Mutating a nanobody against MLP-like protein 328

The target was MLP-like protein 328 (MLP328) from Arabidopsis thaliana. Its site comprised a strand near the N terminus, parts of neighboring strands, and an adjacent loop and helix.

Target sequence: MATSGTYVTEVPLKGSAEKHYKRWRSENHLFPDAIGHHIQGVTIHDGEWDSHGAIKIWNYTCDGKPEVFKERREIDDENMAVTFRGLEGHVMEQLKVYDVIFQFIQKSPDDIICKITMIWEKQNDDMPEPSNYMKFVKSLAADMDDHVLKA

Starting nanobody (VHH): AVQLQASGGGFVQPGGSLRLSCAASGFTFSDYAMGWFRQAPGKEREFVSAISWSGDSTYYADSVKGRFTISRDNSKNTVYLQMNSLRAEDTATYYCAADEWITYNTPKEYDYWGQGTQVTVSS

A model of the two together, with the target as the first chain:
């Protein structure tokens, strides 16, 4: 039986939860200029930049290795949460389920938390758990912090 | 060296309450998620509850939801488990654990574990 699990962490960020959410929800085209050592490109496969159900392709470097990831996103504006549901890519060779939820929560006027939830299932019991991908997405949130317009 | 010292266990009648504590040292407590697990004799260790480093996110196994409350005090490097409405099936050794993030719905072990404290619920 293949192993599955859920990871949850919080990344402290500064500024406006709404502006951070907008970046992840709608402005992924700004990622290469902001954090180009992590994300080299984002392209639309289907839909629009800001569409619920849009499909986007990410070119990124994780642990020094260039990778490709295709996801369908779900938008939850009420909770300022966007879910990236894994469809294809290098990560899907290890995992048959890979869903990452980014939720932005205003804690005080200048302090926010990005809550990251990763839901995963391994292709088989021999595959590693996705801890490196969890570390990667934490670093994306942390490094994007300086590149979001502060309120 | 990392140490997690669980305490507060004991004997209690069904319907009673206990509060477990886990004092941590040897790492930056405020950077870590904390969890409680339990193991009854002859059974596998099971997840009970977890709390994020900030304390803002808490998770509970279905069997304890509504009866148990996890909390933490980062100034005291301590995580707590308030156990109310205790039942015979809650009898187990309770272990605290620490990891970089909350992990649940998986057999994955946390990075650091304490020795545990015994909880016995009996008439």
């Amino acid at each position: 039986m293949a192993t599955s699990g859920t990871y949850v962490t919080e990344v402290p960020l500064k500024g406006s939860a709404e502006k951070h959410y907008k970046r992840w929800r709608s402005e992924n085209h700004l990622f290469p200029d902001a954090i180009g050592h992590h994300i080299q490109g984002v392209t639309i496969h289907d839909g629009e930049w800001d569409s619920h159900g849009a499909i986007k392709i990410w070119n990124y470097t994780c642990d020094g290795k260039p990778e490709v990831f295709k996801e369908r996103r779900e938008i939850d504006d009420e909770n300022m949460a966007v879910t990236f549901r894994g469809l294809e890519g290098h990560v899907m060779e290890q995992l048959k389920v890979y869903d990452v939820i980014f939720q932005f929560i205003q804690k005080s006027p200048d302090d926010i938390i990005c809550k990251i939830t990763m839901i995963w299932e391994k292709q088989n019991d021999d595959m590693p758990e996705p801890s490196n991908y969890m570390k990667f997405v934490k670093s994306l949130a942390a490094d994007m912090d300086d590149h979001v317009l502060k309120a | 060296a990392v140490q997690l010292q669980a305490s507060g266990g004991g004997f209690v009648q069904p319907g009673g309450s206990l509060r477990l504590s886990c004092a941590a040292s040897g790492f930056t407590f405020s950077d870590y998620a904390m969890g409680w697990f339990r193991q009854a004799p002859g059974k596998e260790r099971e997840f009970v509850s977890a709390i994020s480093w900030s304390g803002d996110s808490t998770y509970y196994a279905d069997s304890v939801k509504g009866r148990f409350t996890i909390s933490r005090d980062n100034s005291k490097n301590t995580v707590y488990l308030q156990m109310n409405s205790l039942r015979a099936e809650d009898t187990a050794t309770y272990y605290c654990a620490a990891d970089e993030w909350i992990t649940y719905n998986t057999p994955k072990e946390y990075d650091y574990w304490g020795q545990g404290t015994q909880v016995t619920v009996s008439s």

All structures described here, and every gain, loss or neutral effect, were estimated by computation rather than measured. Numbering runs sequentially along each chain, not by an antibody scheme, and residues belong to the binder unless marked as the target's.

At the start, the binder's CDR2 loop gathered around target E10, while CDR3 ran along the strand and reached the helix. Each trial was made from the best design so far, called the parent sequence, and compared with it.

Trial 1 combined N105S and T106S in CDR3. N105 had grazed target S4, G5 and T6, while T106 lay against target G5 and hydrogen-bonded to the backbone of target S4. The prediction was a loss in affinity, and the parent sequence stayed. S105 took over the bond to target S4, S106 bonded to target E129, and W101 lost contact with target T9. The rearranged loop may have fitted less well.

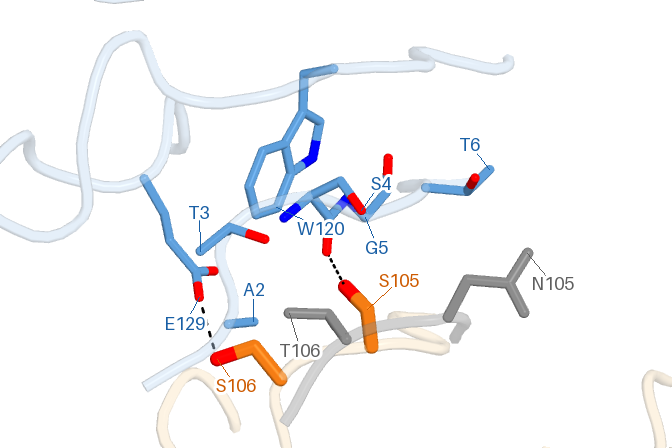
N105S and T106S near target S4, G5, T6 and E129, with old side chains in gray, new ones in orange and target residues in blue. Each close-up shows one of several predicted models, with close polar atoms joined by dashes; the text goes by what most predictions agree on, which may be fewer bonds.

Trial 2 made two CDR3 changes, D99E and N105S. D99 had no lasting target contact, and N105 only brushed the strand. The predicted outcome for binding was a decline, so neither was kept. E99 found no partner, and S105 settled against target G5 while T106 lost its hold on target S4 and G5, possibly a poor exchange.

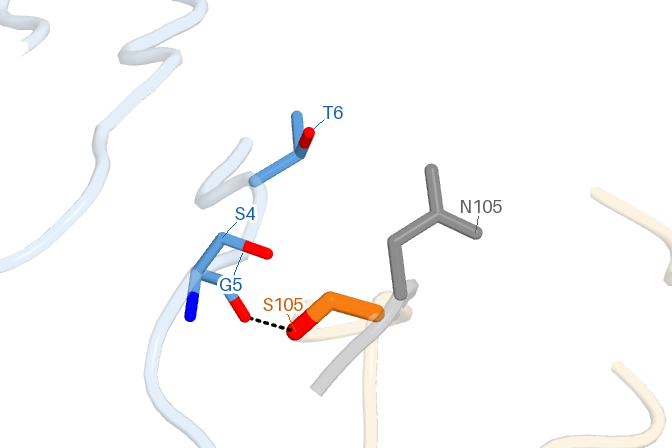
N105S beside target S4, G5 and T6.

Trial 3 paired W101L with N105S. Unlike the lightly engaged N105, W101 in CDR3 had nestled among target Y7 and T9 on the strand and target S131, M134, K135 and K138 on the helix. The pair was predicted to hurt binding severely and was discarded. No reliable bound arrangement emerged. Leucine was probably too small to span strand and helix as the indole ring had, although its effect was not separated from that of N105S.

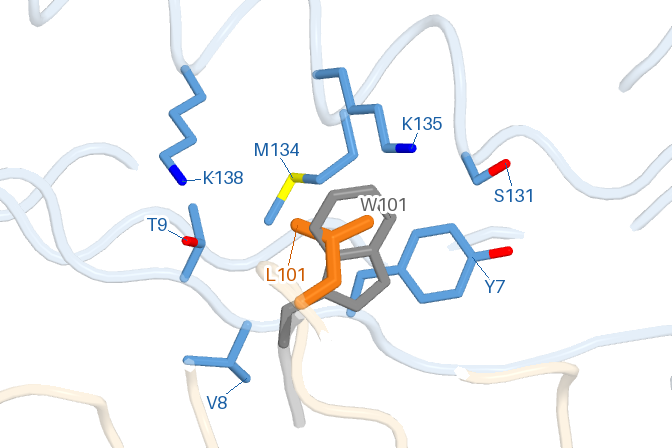
W101L among target Y7, T9, S131, M134, K135 and K138.

Trial 4 tested N105G alone, removing the side chain of a residue that skimmed target S4, G5 and T6. The estimate was a gain in affinity, and G105 entered the parent sequence. Glycine itself made little contact, but S52 closed against target E10 and the E100 backbone bonded to target T9. Packing between T106 and target G5, and between K108 and target E129, was lost. Glycine permits backbone angles that other residues resist, so it may have relaxed the loop.

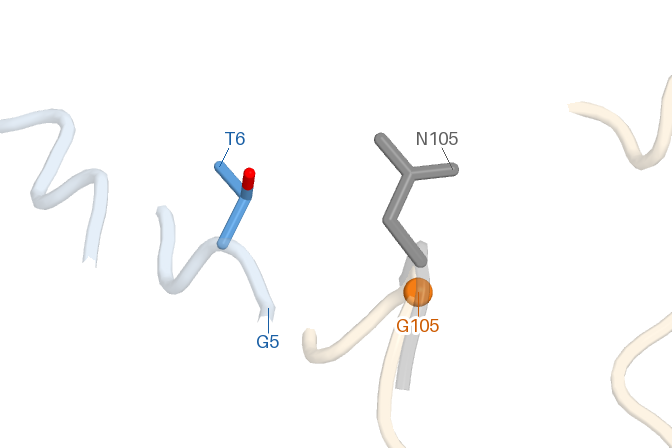
N105G beside target G5 and T6.

Trial 5 introduced I102V and G105S in CDR3. I102 had shared a backbone hydrogen bond with target V8, and G105 lightly touched target S4 and G5. The computed result was a decline in binding, and both were dropped. V102 kept the bond and rested on target V8, while S105 met target G5. However, the recently gained S52 and E100 contacts disappeared, as did packing between Y104 and target V8. Either mutation could have shifted the loop.

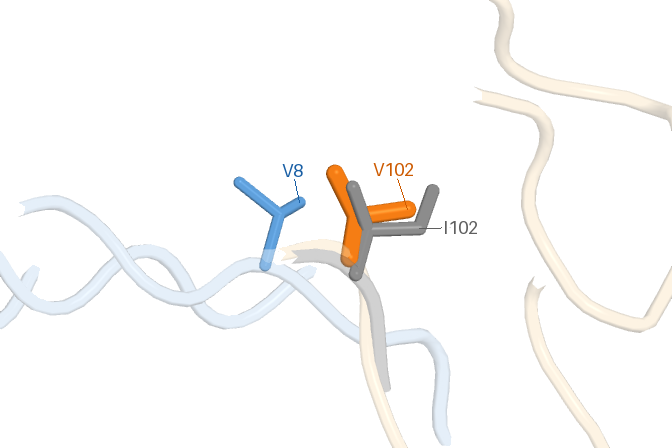
I102V beside target V8.

Trial 6 concerned Y104F. This CDR3 tyrosine had paired its backbone with target T6 and leaned on target T6 and V8. The mutation was predicted to leave binding about the same, and the parent sequence stood. Phenylalanine preserved both interactions with target T6 but left target V8, while T106 switched its hydrogen bond from target S4 to target E129. The tyrosine hydroxyl appeared dispensable.

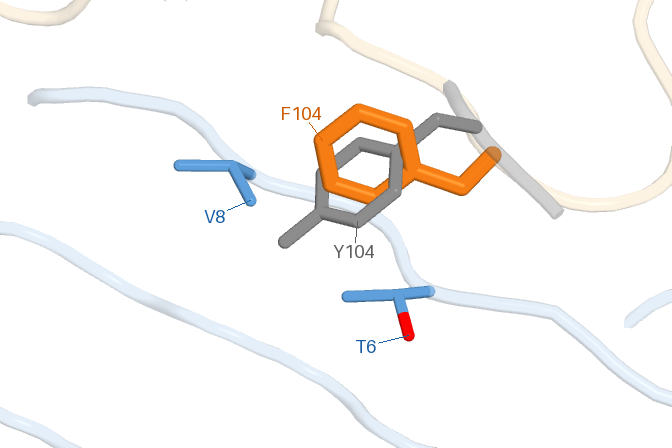
Y104F beside target T6 and V8.

Trial 7 made Y59F in CDR2, where tyrosine had rested on target V8 and hydrogen-bonded to target K115. The prediction pointed to higher affinity, and F59 was carried forward. The ring stayed on target V8 without the hydrogen bond, and I102 replaced Y104 against that valine, although the added S52 and E100 contacts lapsed. A bond to an exposed lysine competes with water, so it may have been worth less than nonpolar packing around the valine.

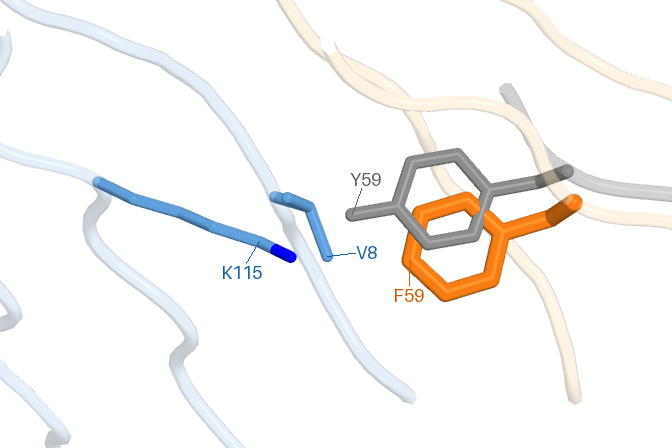
Y59F near target V8 and K115.

Trial 8 brought together D31Y, F59Y and G105S. D31 in CDR1 had no stable target contact, F59 covered target V8, and G105 grazed target S4 and G5. The predicted outcome for binding was a steep decline, and the set was rejected. Y31 found no partner, Y59 regained the bond to target K115, and S105 pressed on target G5. Meanwhile W101 lost target K138 and I102 lost its packing on target V8. Giving up both earlier gains plausibly contributed.

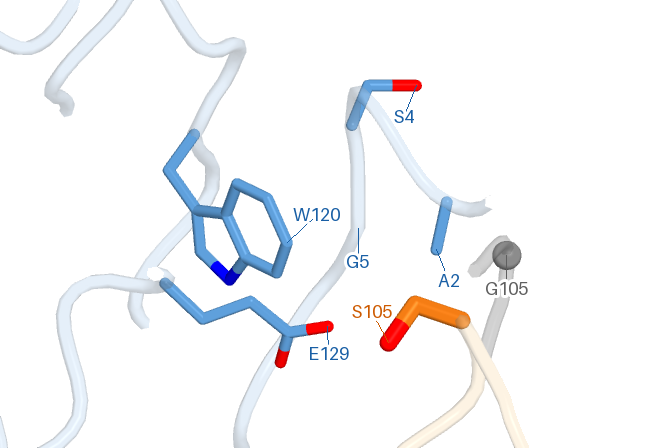
G105S with target A2, S4, G5, W120 and E129.

Trial 9 joined S57T in CDR2 to E109Q in CDR3. S57 had hydrogen-bonded to target E10, whereas E109 had no persistent contact. Together they were expected to hurt binding, and neither was retained. T57 bonded to target E10 through both backbone and side chain, and Q109 bonded to target E129. These additions may have been outweighed by losing the D56 salt bridge to target K107 and the packing of W53 on target E10 and Y104 on target T6.

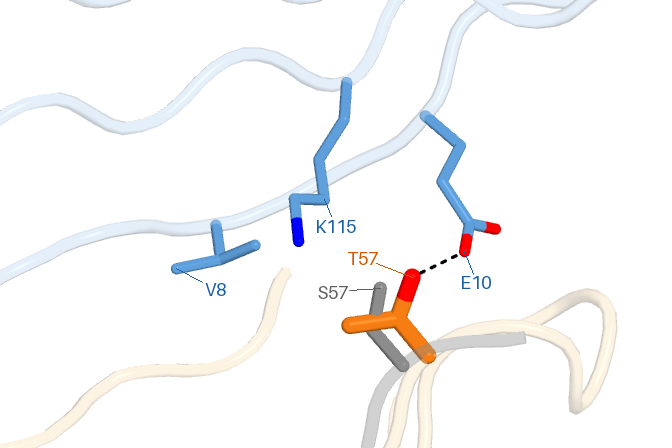
S57T near target V8, E10 and K115.

Trial 10 combined F59Y, at the ring on target V8, with G105D, at the glycine near target S4 and G5. The estimate was a large loss in affinity, leaving the parent sequence in place. Y59 still touched target V8, but I102 no longer packed there. D105 lay against target G5 and hydrogen-bonded to target T6, while Y104 lost its backbone bond to that threonine. The aspartate may have competed with the pairing that aligned CDR3 on the strand.

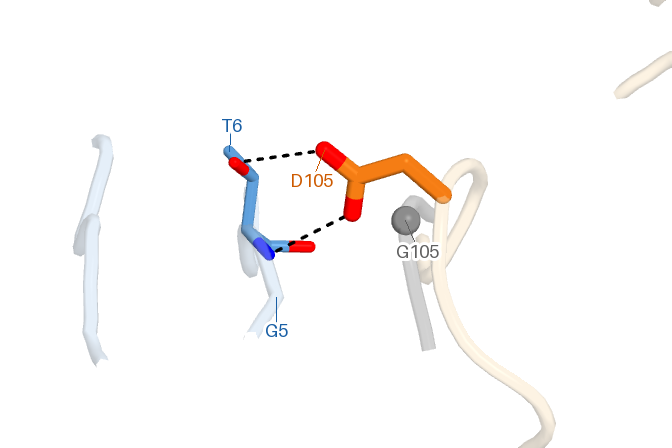
G105D beside target G5 and T6.

Trial 11 introduced F59Y, G105S and K108Y. F59 had contacted target V8, G105 had brushed target S4 and G5, and K108 in CDR3 lay against target E129. The modelled outcome for binding was a decline, and the mutations were set aside. Y59 and S105 made only glancing contacts, Y108 had no steady partner, and T106 lost its packing on target W120. The interface seemed to loosen in several places.

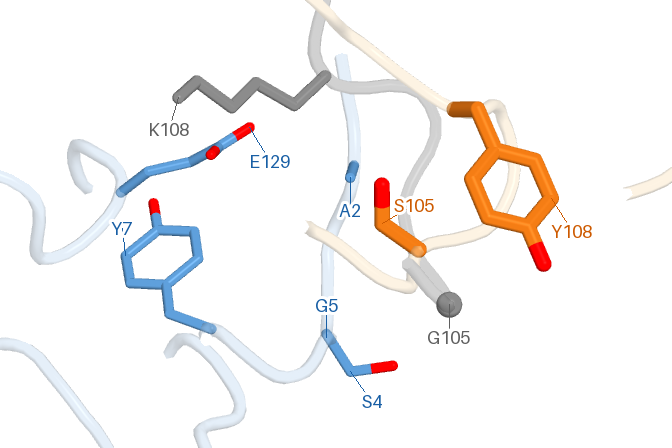
G105S and K108Y with target S4, G5, Y7 and E129.

Trial 12 comprised G35A, S57T, F59Y, T103R and Y104F. G35 in CDR1 had no regular target contact, while S57, F59, T103 and Y104 engaged target E10, V8, Y7 and T6, respectively. The combination was predicted to help binding, and all five entered the parent sequence. A35 made no lasting contact, and the other positions kept their partners. R103 also formed a salt bridge with target E129. Arginine can lay its long chain on an aromatic ring while reaching a carboxylate, which offered a plausible explanation, but no variant isolated it.

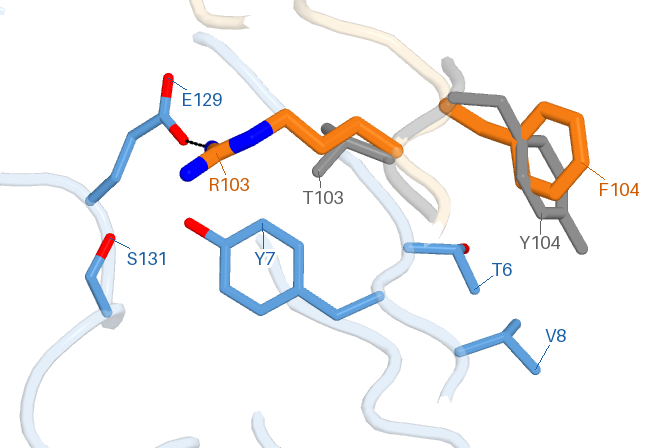
Y104F and T103R near target T6, Y7, V8, E129 and S131.

Trial 13 tested D56H in CDR2 with E100Q in CDR3. D56 had formed a salt bridge with target K107 while sitting near the like charge of target E10, and E100 skimmed target T9. The prediction showed no real difference in affinity, so the parent sequence remained. H56 rested on target K107 and I113, Q100 made only faint contacts, and R103 lost its packing on target Y7. Removing an attraction and a repulsion together may have roughly balanced out.

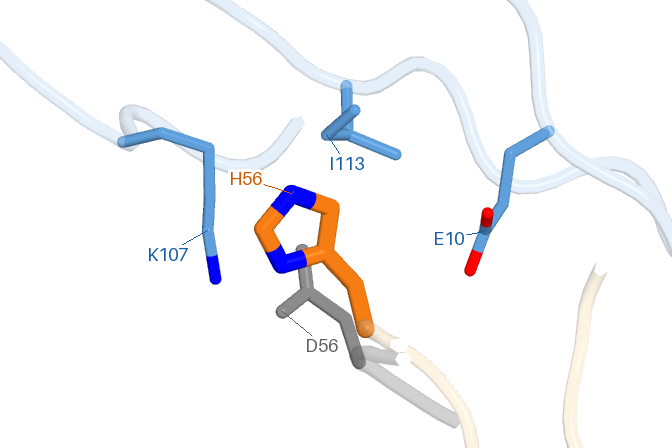
D56H near target E10, K107 and I113.

Trial 14 made a single change, P107F, at a CDR3 proline with no sustained target contact. The computed outcome for binding was a decline, and proline was retained. Phenylalanine did not engage the target either, so the contacts did not explain the result. Proline restricts the backbone and may have helped shape the loop.

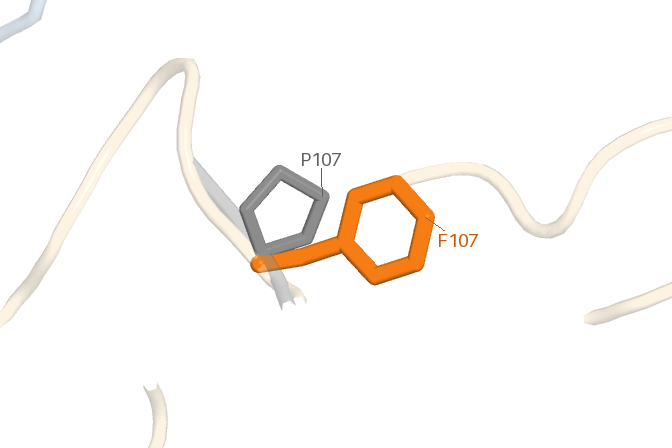
P107F, with no target residue close enough to be drawn.

Trial 15 turned to T106S. The threonine had rested against target W120 and E129 and hydrogen-bonded to the latter. The mutation was not predicted to change binding appreciably and was not adopted. Serine kept the bond but lost the packing, while R103 gained a hydrogen bond to target Y7. The threonine methyl group apparently contributed little overall.

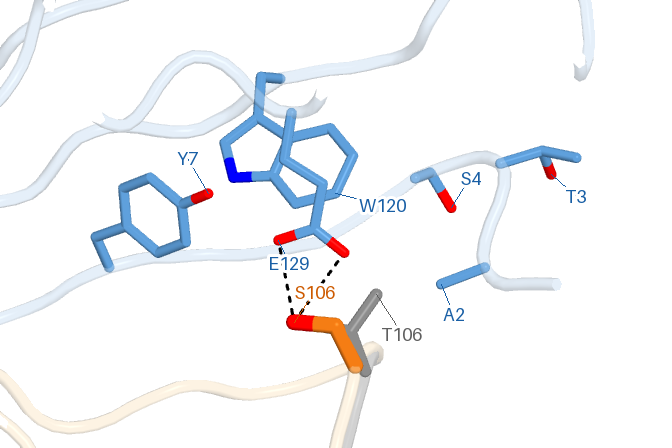
T106S near target Y7, W120 and E129.

Trial 16 combined A35G, F104Y and G105S. A35 had no steady partner on the target, F104 held target T6 by backbone pairing and packing, and G105 lightly touched target S4 and G5. The estimate was a large loss in affinity, and the parent sequence was kept. G35 and S105 offered little or no contact, and although R103 gained a bond to target S131, Y104 scarcely reached target T6. Since tyrosine had paired there before, losing G105 or A35 may have helped displace it.

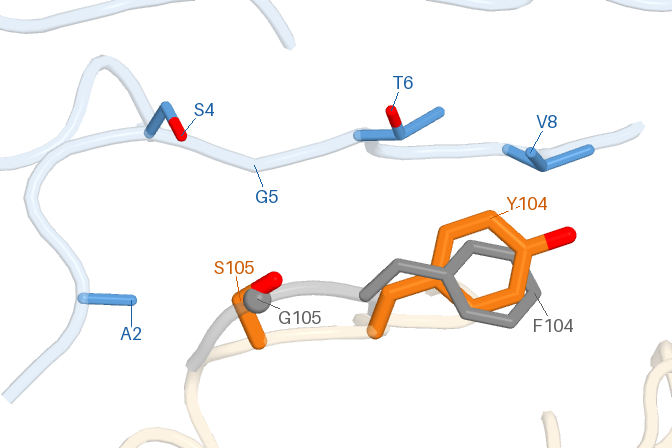
F104Y and G105S along target S4, G5, T6 and V8.

Trial 17 made three CDR3 changes, F104L, T106S and K108D. F104 had held target T6, T106 touched target W120 and E129, and K108 by then had no stable contact. The predicted outcome for binding was an improvement, and all three joined the parent sequence. L104 preserved both interactions with target T6, S106 rested on target W120 and bonded to target E129, and D108 grazed target M1. I102 regained packing on target V8, and R103 added hydrogen bonds to target Y7 and S131. Smaller side chains may have let the loop seat more closely, though no single mutation could be credited.

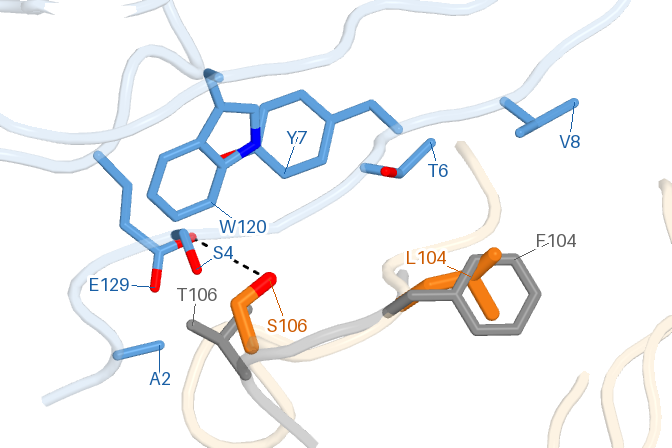
T106S and F104L with target T6, Y7, V8, W120 and E129.

Trial 18 grouped D31E, A35G and G105N. Neither CDR1 residue had a lasting target contact, and G105 brushed target A2 and S4. The group was predicted to hurt binding and was discarded. E31 and G35 remained unengaged, while N105 leaned on target G5 and S106 lost target W120. This fitted the earlier preference for glycine over asparagine, although the CDR1 mutations may also have mattered.

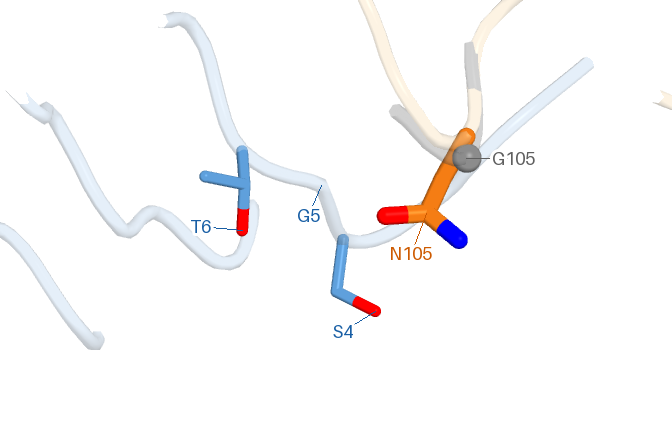
G105N beside target S4, G5 and T6.

The best design overall came from trial 17 and carried G35A, S57T, T103R, Y104L, N105G, T106S and K108D relative to the start. It was predicted to bind far better than the starting nanobody, and its interface was modelled with confidence.

Final sequence: AVQLQASGGGFVQPGGSLRLSCAASGFTFSDYAMAWFRQAPGKEREFVSAISWSGDTTYYADSVKGRFTISRDNSKNTVYLQMNSLRAEDTATYYCAADEWIRLGSPDEYDYWGQGTQVTVSS

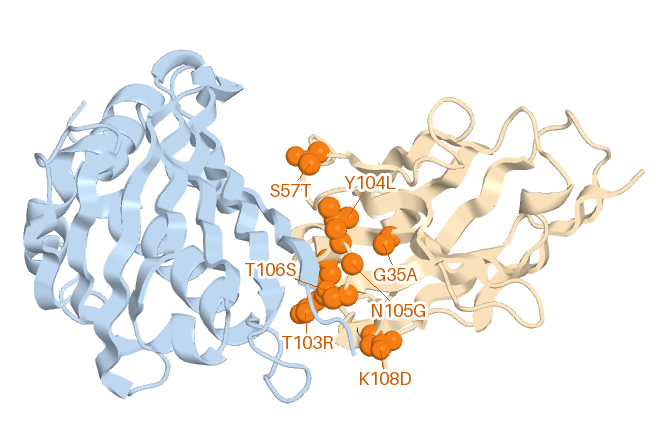
The whole final complex, with the target in pale blue, the binder in pale orange and side chains that differ from the start as orange spheres.

For this target, the predictions favored a CDR3 whose backbone paired with target V8 and T6 through positions 102 and 104, with the large ring of W101 bridging strand and helix. The preferred combination placed isoleucine at 102, arginine at 103 to reach target Y7, E129 and S131, and leucine at 104, where aromatic rings also fitted. It continued with glycine at 105, a small hydroxyl side chain at 106 beside target W120 and E129, and proline at 107. In CDR2, hydroxyl groups at 52, 54 and 57 surrounded target E10, W53 covered target P12 and I113, D56 paired with target K107, and an aromatic ring at 59 lay on target V8.

The predictions disfavored replacing P107 with phenylalanine, and went against the combinations that shrank W101 or put a side chain back at 105. Designs with extra hydrogen bonds still fared worse when they gave up established packing or the backbone pairing with the target strand.